# Substitutions in a nanobody against Buchnera CysJ

The target was the sulfite reductase [NADPH] flavoprotein alpha-component (CysJ) of Buchnera aphidicola subsp. Schizaphis graminum.

Target sequence: YKPAVATVLLNQKITGRNSTKDVHHIELDITNSNIVYTPGDALGVWYQNSSQLIKQILKLLSIRISDKVKVKDKIITIFEALKKNFELTTNTKHIIQKYTDVTQNKFLKKIISDNKKLNNYVKKTPLLKMIYDHPKKLSSQQLISILRPLKPRLYSISSSQSEMNDEVHITVGVVKKQISGTIHLGGSSSYLSQFLKIDDSVKIFVEEKSNFRLP

Starting nanobody, numbered sequentially like the target: EVQLVESGGGVVQPGGSLRLSCAASGFTFSDYYMSWVRQAPGKGPEWVSSISGSGDSTLYADSVKGRFTISRDNSKNTLYLQMNSLRPEDTALYYCAKEDLYWGEGAFSSSQGTLVTVSS

Here is the predicted structure of the unmutated complex.
Amino acid sequence: YKPAVATVLLNQKITGRNSTKDVHHIELDITNSNIVYTPGDALGVWYQNSSQLIKQILKLLSIRISDKVKVKDKIITIFEALKKNFELTTNTKHIIQKYTDVTQNKFLKKIISDNKKLNNYVKKTPLLKMIYDHPKKLSSQQLISILRPLKPRLYSISSSQSEMNDEVHITVGVVKKQISGTIHLGGSSSYLSQFLKIDDSVKIFVEEKSNFRLP
Amino acid sequence: EVQLVESGGGVVQPGGSLRLSCAASGFTFSDYYMSWVRQAPGKGPEWVSSISGSGDSTLYADSVKGRFTISRDNSKNTLYLQMNSLRPEDTALYYCAKEDLYWGEGAFSSSQGTLVTVSS
Repeated sequence: YKPAVATVLLNQKITGRNSTKDVHHIELDITNSNIVYTPGDALGVWYQNSSQLIKQILKLLSIRISDKVKVKDKIITIFEALKKNFELTTNTKHIIQKYTDVTQNKFLKKIISDNKKLNNYVKKTPLLKMIYDHPKKLSSQQLISILRPLKPRLYSISSSQSEMNDEVHITVGVVKKQISGTIHLGGSSSYLSQFLKIDDSVKIFVEEKSNFRLP
Repeated sequence: EVQLVESGGGVVQPGGSLRLSCAASGFTFSDYYMSWVRQAPGKGPEWVSSISGSGDSTLYADSVKGRFTISRDNSKNTLYLQMNSLRPEDTALYYCAKEDLYWGEGAFSSSQGTLVTVSS
């Protein structure tokens, strides 16, 4: 795929205030991007993690926001690294195993030793909740060694280029979970719905329908 | 690519029932939350219901709670919506949607939808 930059034309909440779901219709200007899409294609979006989420994680792990870390060939602050380079909401078996190894947490050791318990834990426990329940002082380099690289998210295209050749439209459901009285938001969906404003730029690409697997 | 094909819509009188189906392909169906979304004439899309990959966790909009039941058959890669006690305000084009795993992104894949008309 080839990355392109689009401009936000519209970001409209389409669910009522009494709904348990928060859904947004988003229109993006792709003029001069040379993007072409057909029915069945998806739109890939690179998002940024919220400063609030980053600060929560760093506080729980006793990491200073200004600490430096090496990412590929660059030395940057841990804050910058977490904002654009790593997944902060999704938990996986691999992340749980690495966190357990680095922290030597006894509860998590029992979880990973039983495949059924691990499967259930992964389904119920986002990354922030695992860290909240089992905090530990870590180095910035240990933290990024646990995390997965940030992946663009795919959204079904709701527009037809034959009717709107300079625009692409998507529908985004905001992921919200309440855990221990705290609401946890999905990274890309909250970026698209709450932080992205009219006239902002968004890095995107088109995933052609001939691709059957997502990275 | 993700493909979703809805069916089972039709015309039904108030108080009636319909069962919608969504055939899925192009991804490991059992790994993903699935949702139903509807769009009434002249209105924007409205989320209806979601179900976890295993089927053991379900969520409903207040407007349909107690009347609609979401379910899935992972051996057939098929999502269902059982709609009972239908009302004229349930008239809409109904879409199924794939969501990201766990508490990640709410990504929707949609298609043509299936029309439900509730009228006497």

All structures and binding outcomes here were computed predictions, not measurements.

## Round 1: K98F

The starting nanobody, the first template, had no reliable modeled position on the target, so no contacts could be assigned to K98 in CDR3. This lysine became phenylalanine.

The predicted binding verdict was steady: as poor as before. Trading a charge for an aromatic ring produced no convincing complex, and the template stayed.

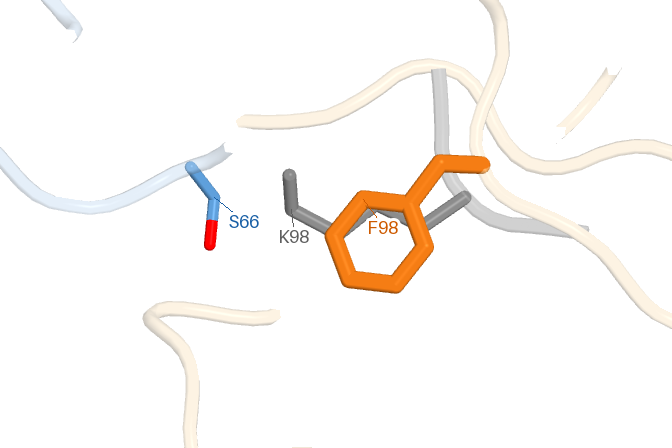
K98F near target S66, with the old binder overlaid on the new pose, the old side chain gray, the new one orange and the target blue. Dashes in these pictures mark polar contacts in a single prediction; a bond that most other predictions lack is treated as absent in the text.

## Round 2: V11M, Q39R, D100I, A107Y and L115Q

D100I removed an acid from CDR3, while V11M, Q39R, A107Y and L115Q altered the framework. The old residues had no assignable partners.

Judged against the template, the set conferred no change in predicted binding. The nanobody's placement remained uncertain, and none of the substitutions was kept.

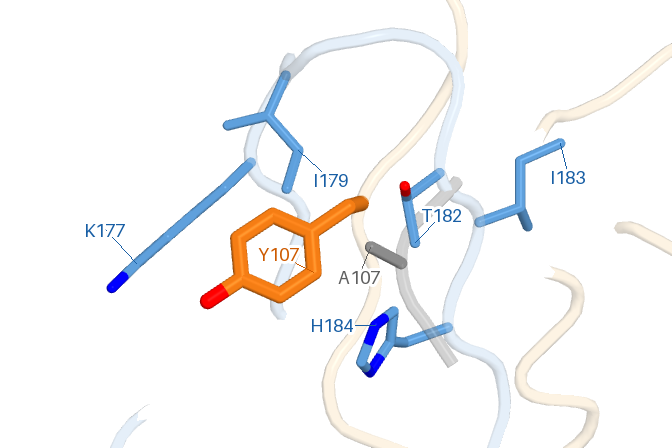
A107Y near target K177, I179 and H184, with the old binder overlaid on the new pose.

## Round 3: S50D, L59Y and S110W

S50D and L59Y put an acid and an aromatic ring into CDR2, and S110W enlarged a framework residue. Again, the old residues had no assignable partners.

Predicted target engagement improved greatly, and this design became the template.

A defined complex emerged. Binder D50 lay against target K21, binder Y59 hydrogen-bonded to the target's G16 backbone and rested on S19, and binder W110 covered target T171. Charge complementarity, a directional bond and added buried surface could all have helped, but their shares could not be separated.

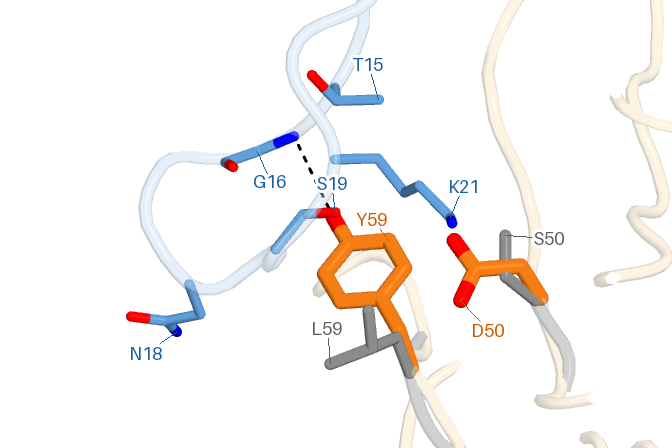
L59Y and S50D near target G16, S19 and K21, with the old binder overlaid on the new pose.

## Round 4: L101F and A107Y

CDR3 residue L101, which had no lasting target contact, became phenylalanine. Framework A107, which touched target Y155, became tyrosine.

The computed verdict was that binding probably worsened, so the template stayed.

Binder F101 reached target G173 and V175, while binder Y107 hydrogen-bonded to target R153 and lay along R153, L154 and Y155. Despite other gains, binder P45 left target I14, and binder W103 left target K177 and I179. Accommodating the rings may have cost more than their contacts returned.

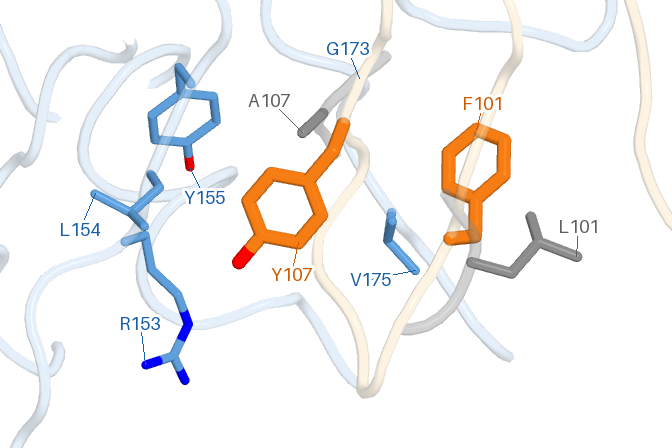
A107Y and L101F with target R153, L154, Y155, G173 and V175.

## Round 5: E1Q and A107Y

E1Q neutralized the first framework side chain, which had no regular target partner. A107Y again replaced the alanine against target Y155.

Compared with the template, the pair conferred greatly diminished predicted binding and was dropped.

The nanobody could no longer be placed reliably. Bulk at 107 may have disturbed the fit, but no dependable contacts remained to show the cause.

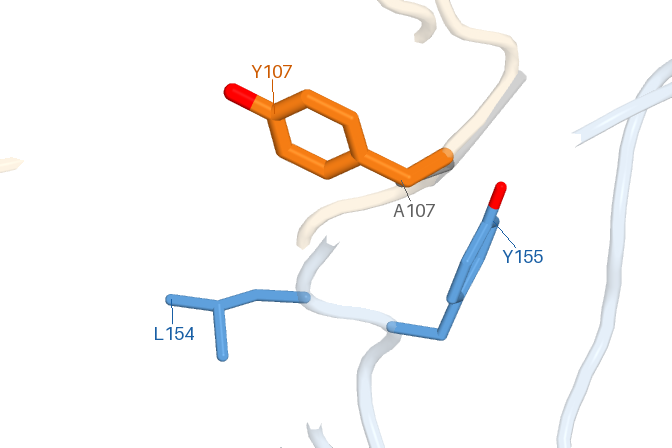
A107Y with target L154 and Y155.

## Round 6: D100Y and A107Y

Tyrosines replaced CDR3 residue D100, which made no consistent target contact, and binder A107, which rested on target Y155.

Modeled engagement fell far below that of the template, which was retained.

Here too the complex lost its definition, leaving it unclear whether either ring or their combination was responsible.

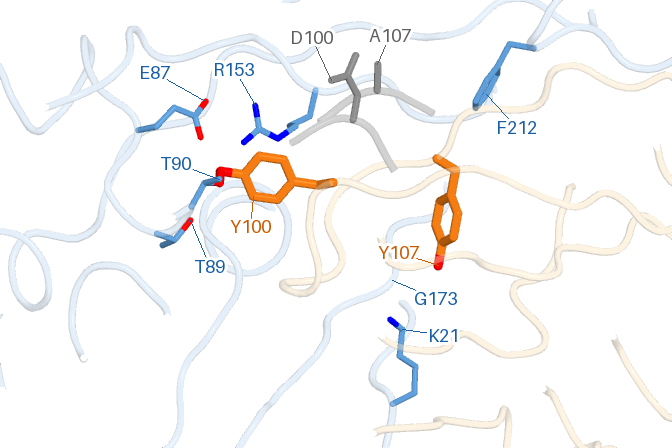
D100Y and A107Y near target K21, T90, R153 and F212, with the old binder overlaid on the new pose.

## Round 7: Q39R, A107Y and S111G

This round combined the framework substitutions Q39R, A107Y and S111G. Of the old residues, only A107 consistently touched the target, at Y155.

The verdict on predicted binding was much worse, and the template stayed.

No trustworthy arrangement emerged. Glycine might have loosened the backbone beside binder W110, although no contacts were available to support that idea.

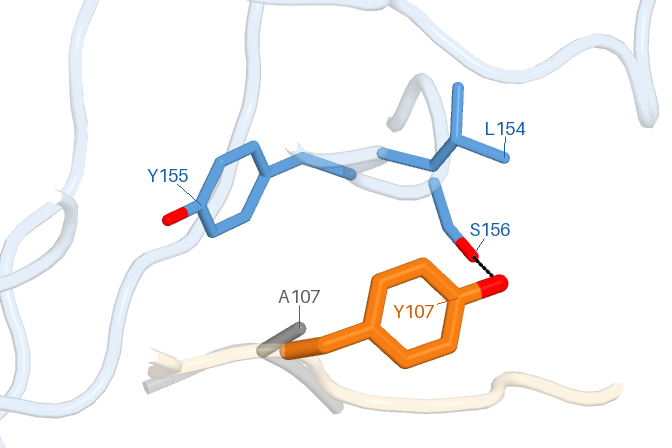
A107Y with target L154, Y155 and S156.

## Round 8: Q39R and A107Y

Q39R and A107Y were made with binder S111 left intact. Q39 had no steady partner, and A107 met target Y155.

Judged against the template, the pair conferred diminished predicted binding and was not kept.

Binder R39 formed a salt bridge with target E27. Binder Y107 lay against target L154, Y155, S156 and R213, hydrogen-bonding to S156 and the S210 backbone. Binder W103 lost target I179, but the mostly attractive contacts did not explain the decline. The milder loss than in round 7 suggested that S111G had done harm there.

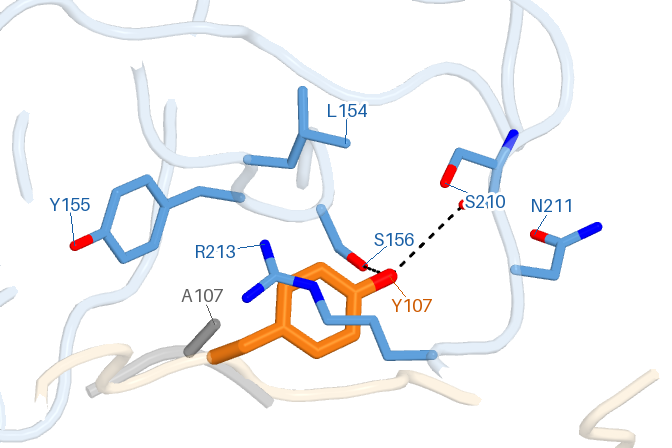
A107Y with target Y155, S156, S210 and R213.

## Round 9: L101Y and A107Y

Tyrosines replaced binder L101, which lacked a stable contact, and binder A107, beside target Y155.

Predicted engagement improved, and this design became the template.

Binder Y101 settled on target G173 and V175, and binder Y107 on target R153 and Y155. Binder D50 gained a salt bridge to target K21, and the binder's G104 backbone bonded to target S189. Binder E105 met target G186 but lost its backbone bond to target Y155.

This design differed from round 4 only by the hydroxyl at 101, so tyrosine was favored over phenylalanine alongside Y107. The hydroxyl had no evident bonding partner on the target; perhaps it suited a partly exposed site.

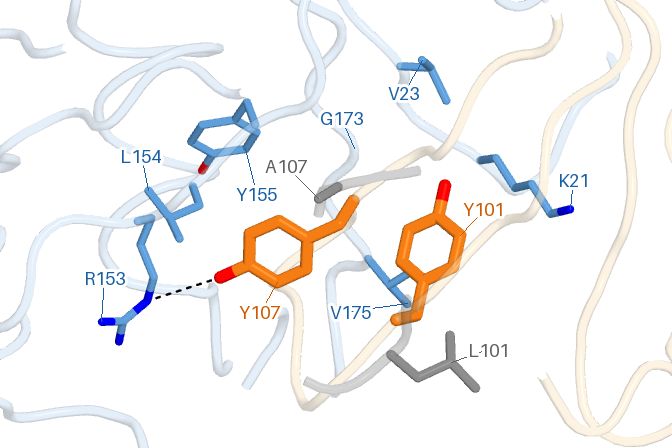
L101Y and A107Y with target R153, Y155, G173 and V175.

## Round 10: Q39R and R87K

Q39R added a positive charge to the framework, and R87K exchanged one basic residue for another. Neither old residue had a persistent target contact.

The predicted binding verdict was roughly steady, so the template stayed.

Binder R39 again paired with target E27, while K87 found no partner. However, binder P45 and W47 lost interactions with target I14, and binder Y59 lost its bond to target G16. These losses may have offset the salt bridge.

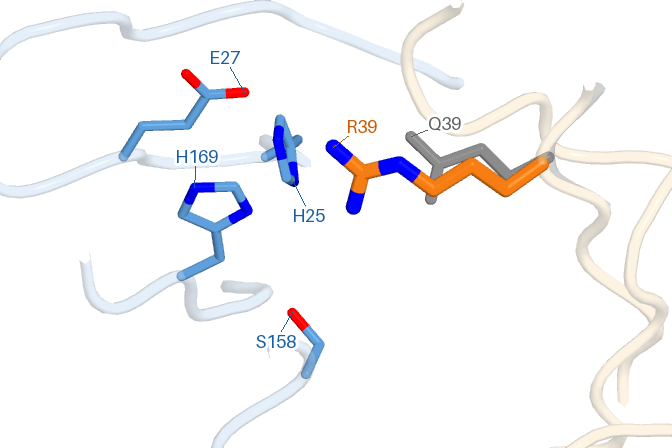
Q39R with target H25, E27, S158 and H169.

## Round 11: Y33D, Q39R and D100Y

Y33D replaced a CDR1 ring that leaned on target K21. Q39R and D100Y changed binder residues without regular target contacts.

Set against the template, the trio conferred improved predicted binding and was carried forward.

Binder D33 formed a salt bridge with target K21. Binder Y100 rested on target P215 and hydrogen-bonded to its backbone, while binder R39 only grazed target H25, S158 and H169. The target I14 interactions lost in round 10 disappeared again, and binder Y101 left target G173. Charge pairing and ring-on-proline packing plausibly outweighed this, though no substitution could be credited alone.

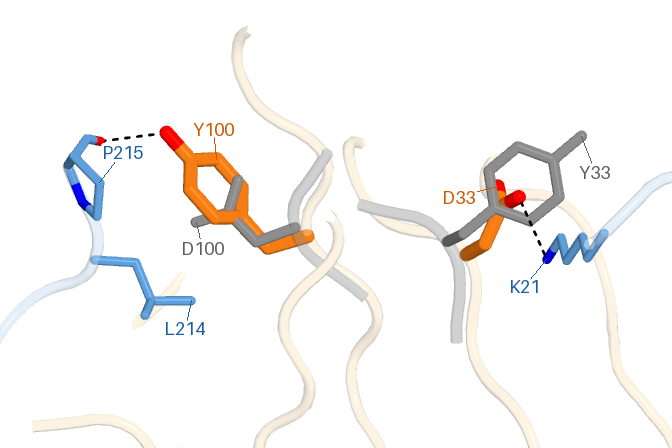
Y33D and D100Y with target K21, L214 and P215.

## Round 12: E1Q

E1Q was tested alone, at a framework position with no lasting target contact.

Computed engagement was comparable to that of the template, which was retained.

The glutamine found no steady partner either, suggesting that this charge mattered little here.

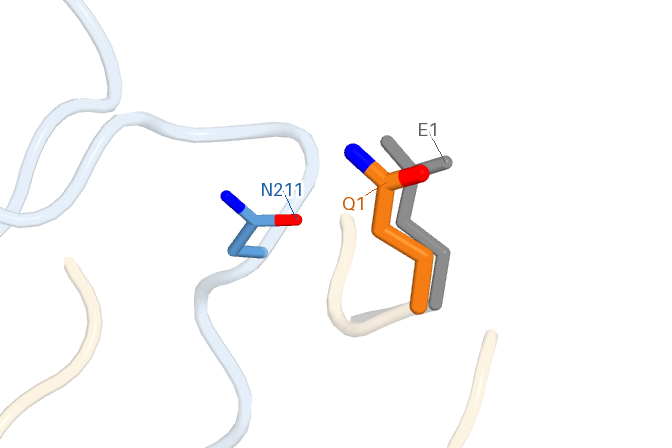
E1Q with target N211.

## Round 13: Y59H

Histidine replaced CDR2 residue Y59, which hydrogen-bonded to the target's G16 backbone and lay across N18 and S19.

The modeled verdict was that binding worsened sharply, and Y59 was kept.

Binder H59 held only target S19. Despite some gains elsewhere, binder E105 lost its bond to the target's S189 backbone, and binder Y107 left target R153. Histidine was probably too short to reach where the tyrosine hydroxyl had bonded. As a lone substitution, it gave direct evidence that position 59 mattered.

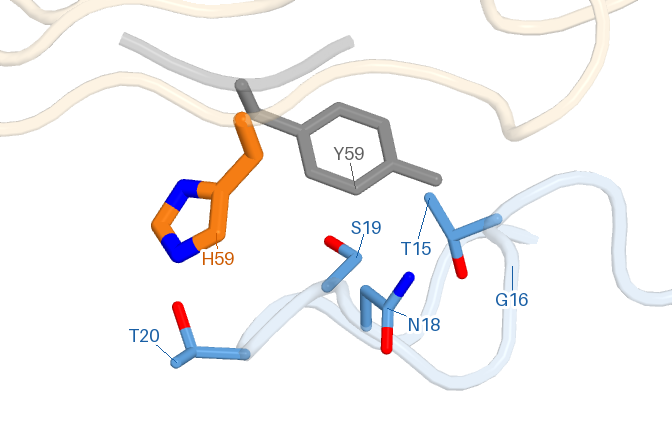
Y59H with target G16, N18 and S19.

## Round 14: S75A, R87K and L115Q

S75A, R87K and L115Q changed framework residues that had no sustained contact with the target.

Judged against the template, they conferred diminished predicted binding and were discarded.

The new residues did not engage the target either. Binder Y101 and W103 gained contacts, but binder Y59 lost target N18, and binder E105 lost target G186 and G187. The effect appeared indirect, and the contacts did not reveal its source.

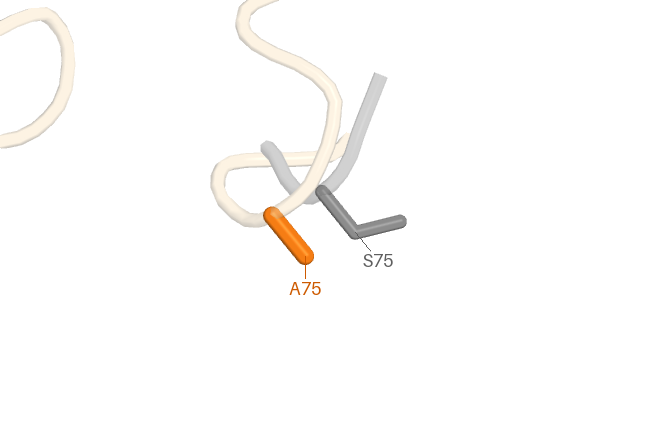
S75A, with no target residue close enough to draw.

## Round 15: A97V

Valine replaced A97 at the base of CDR3, where the alanine had no regular target partner.

Predicted engagement was probably reduced, and the template stayed.

V97 also lacked a partner. Binder Y101 and W103 picked up contacts, while binder Y59, G104 and E105 lost interactions with target N18, S189 and S188, respectively. The branched side chain may have nudged the loop.

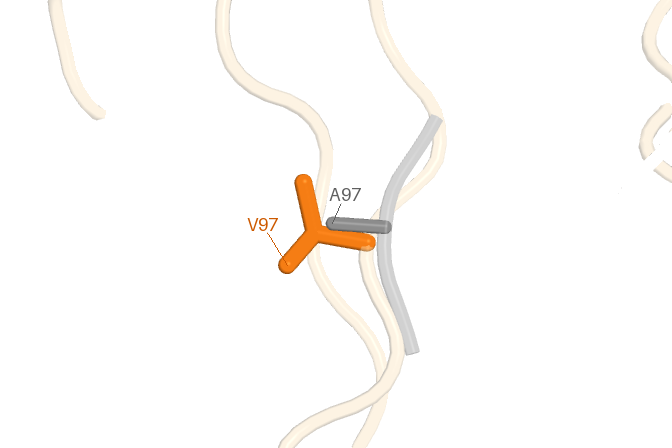
A97V, with no target residue close enough to draw.

## The final design

The best design came from round 11 and carried Y33D, Q39R, S50D, L59Y, D100Y, L101Y, A107Y and S110W. It had a confidently modeled interface and far better predicted binding than the start.

Final sequence: EVQLVESGGGVVQPGGSLRLSCAASGFTFSDYDMSWVRRAPGKGPEWVSDISGSGDSTYYADSVKGRFTISRDNSKNTLYLQMNSLRPEDTALYYCAKEYYYWGEGYFSWSQGTLVTVSS

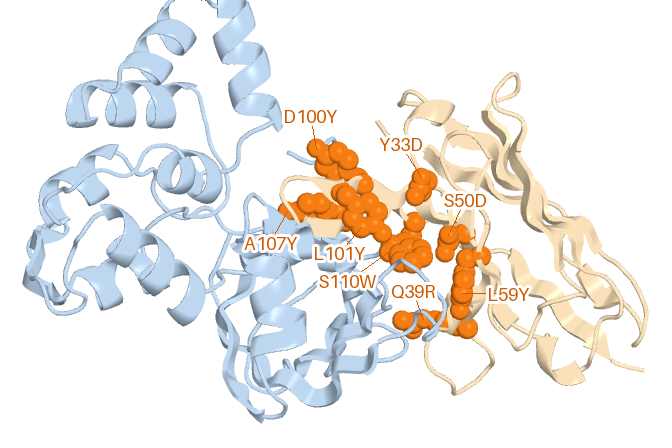
The whole final complex, with the target pale blue, the binder pale orange and side chains differing from the start as orange spheres.

## What this target wanted from a binder

The predictions favored acids at binder positions 33, 50 and 99 around target K21, and tyrosine at 59 to reach the target's G16 backbone. Binder E105 supplied another polar anchor, pairing with target R153 and hydrogen-bonding along G187 to S189.

The favored packing was largely aromatic: binder Y100 on target P215, Y101 on target V175, Y107 on target R153 and Y155, and W110 on target T171. These arrived in groups, and Y107 appeared in several poorer designs before pairing with Y101. Among the original binder residues, W47 covered target I14, T15 and V23, W103 lay near target T90 and P126, and F108 met target V23 and T171 to G173. Binder G104 and G106 contributed backbone hydrogen bonds.

The predictions argued against histidine at 59 and, more tentatively, phenylalanine at 101, valine at 97 and glycine at 111. They also disfavored combining S75A, R87K and L115Q, although none of those residues steadily touched the target.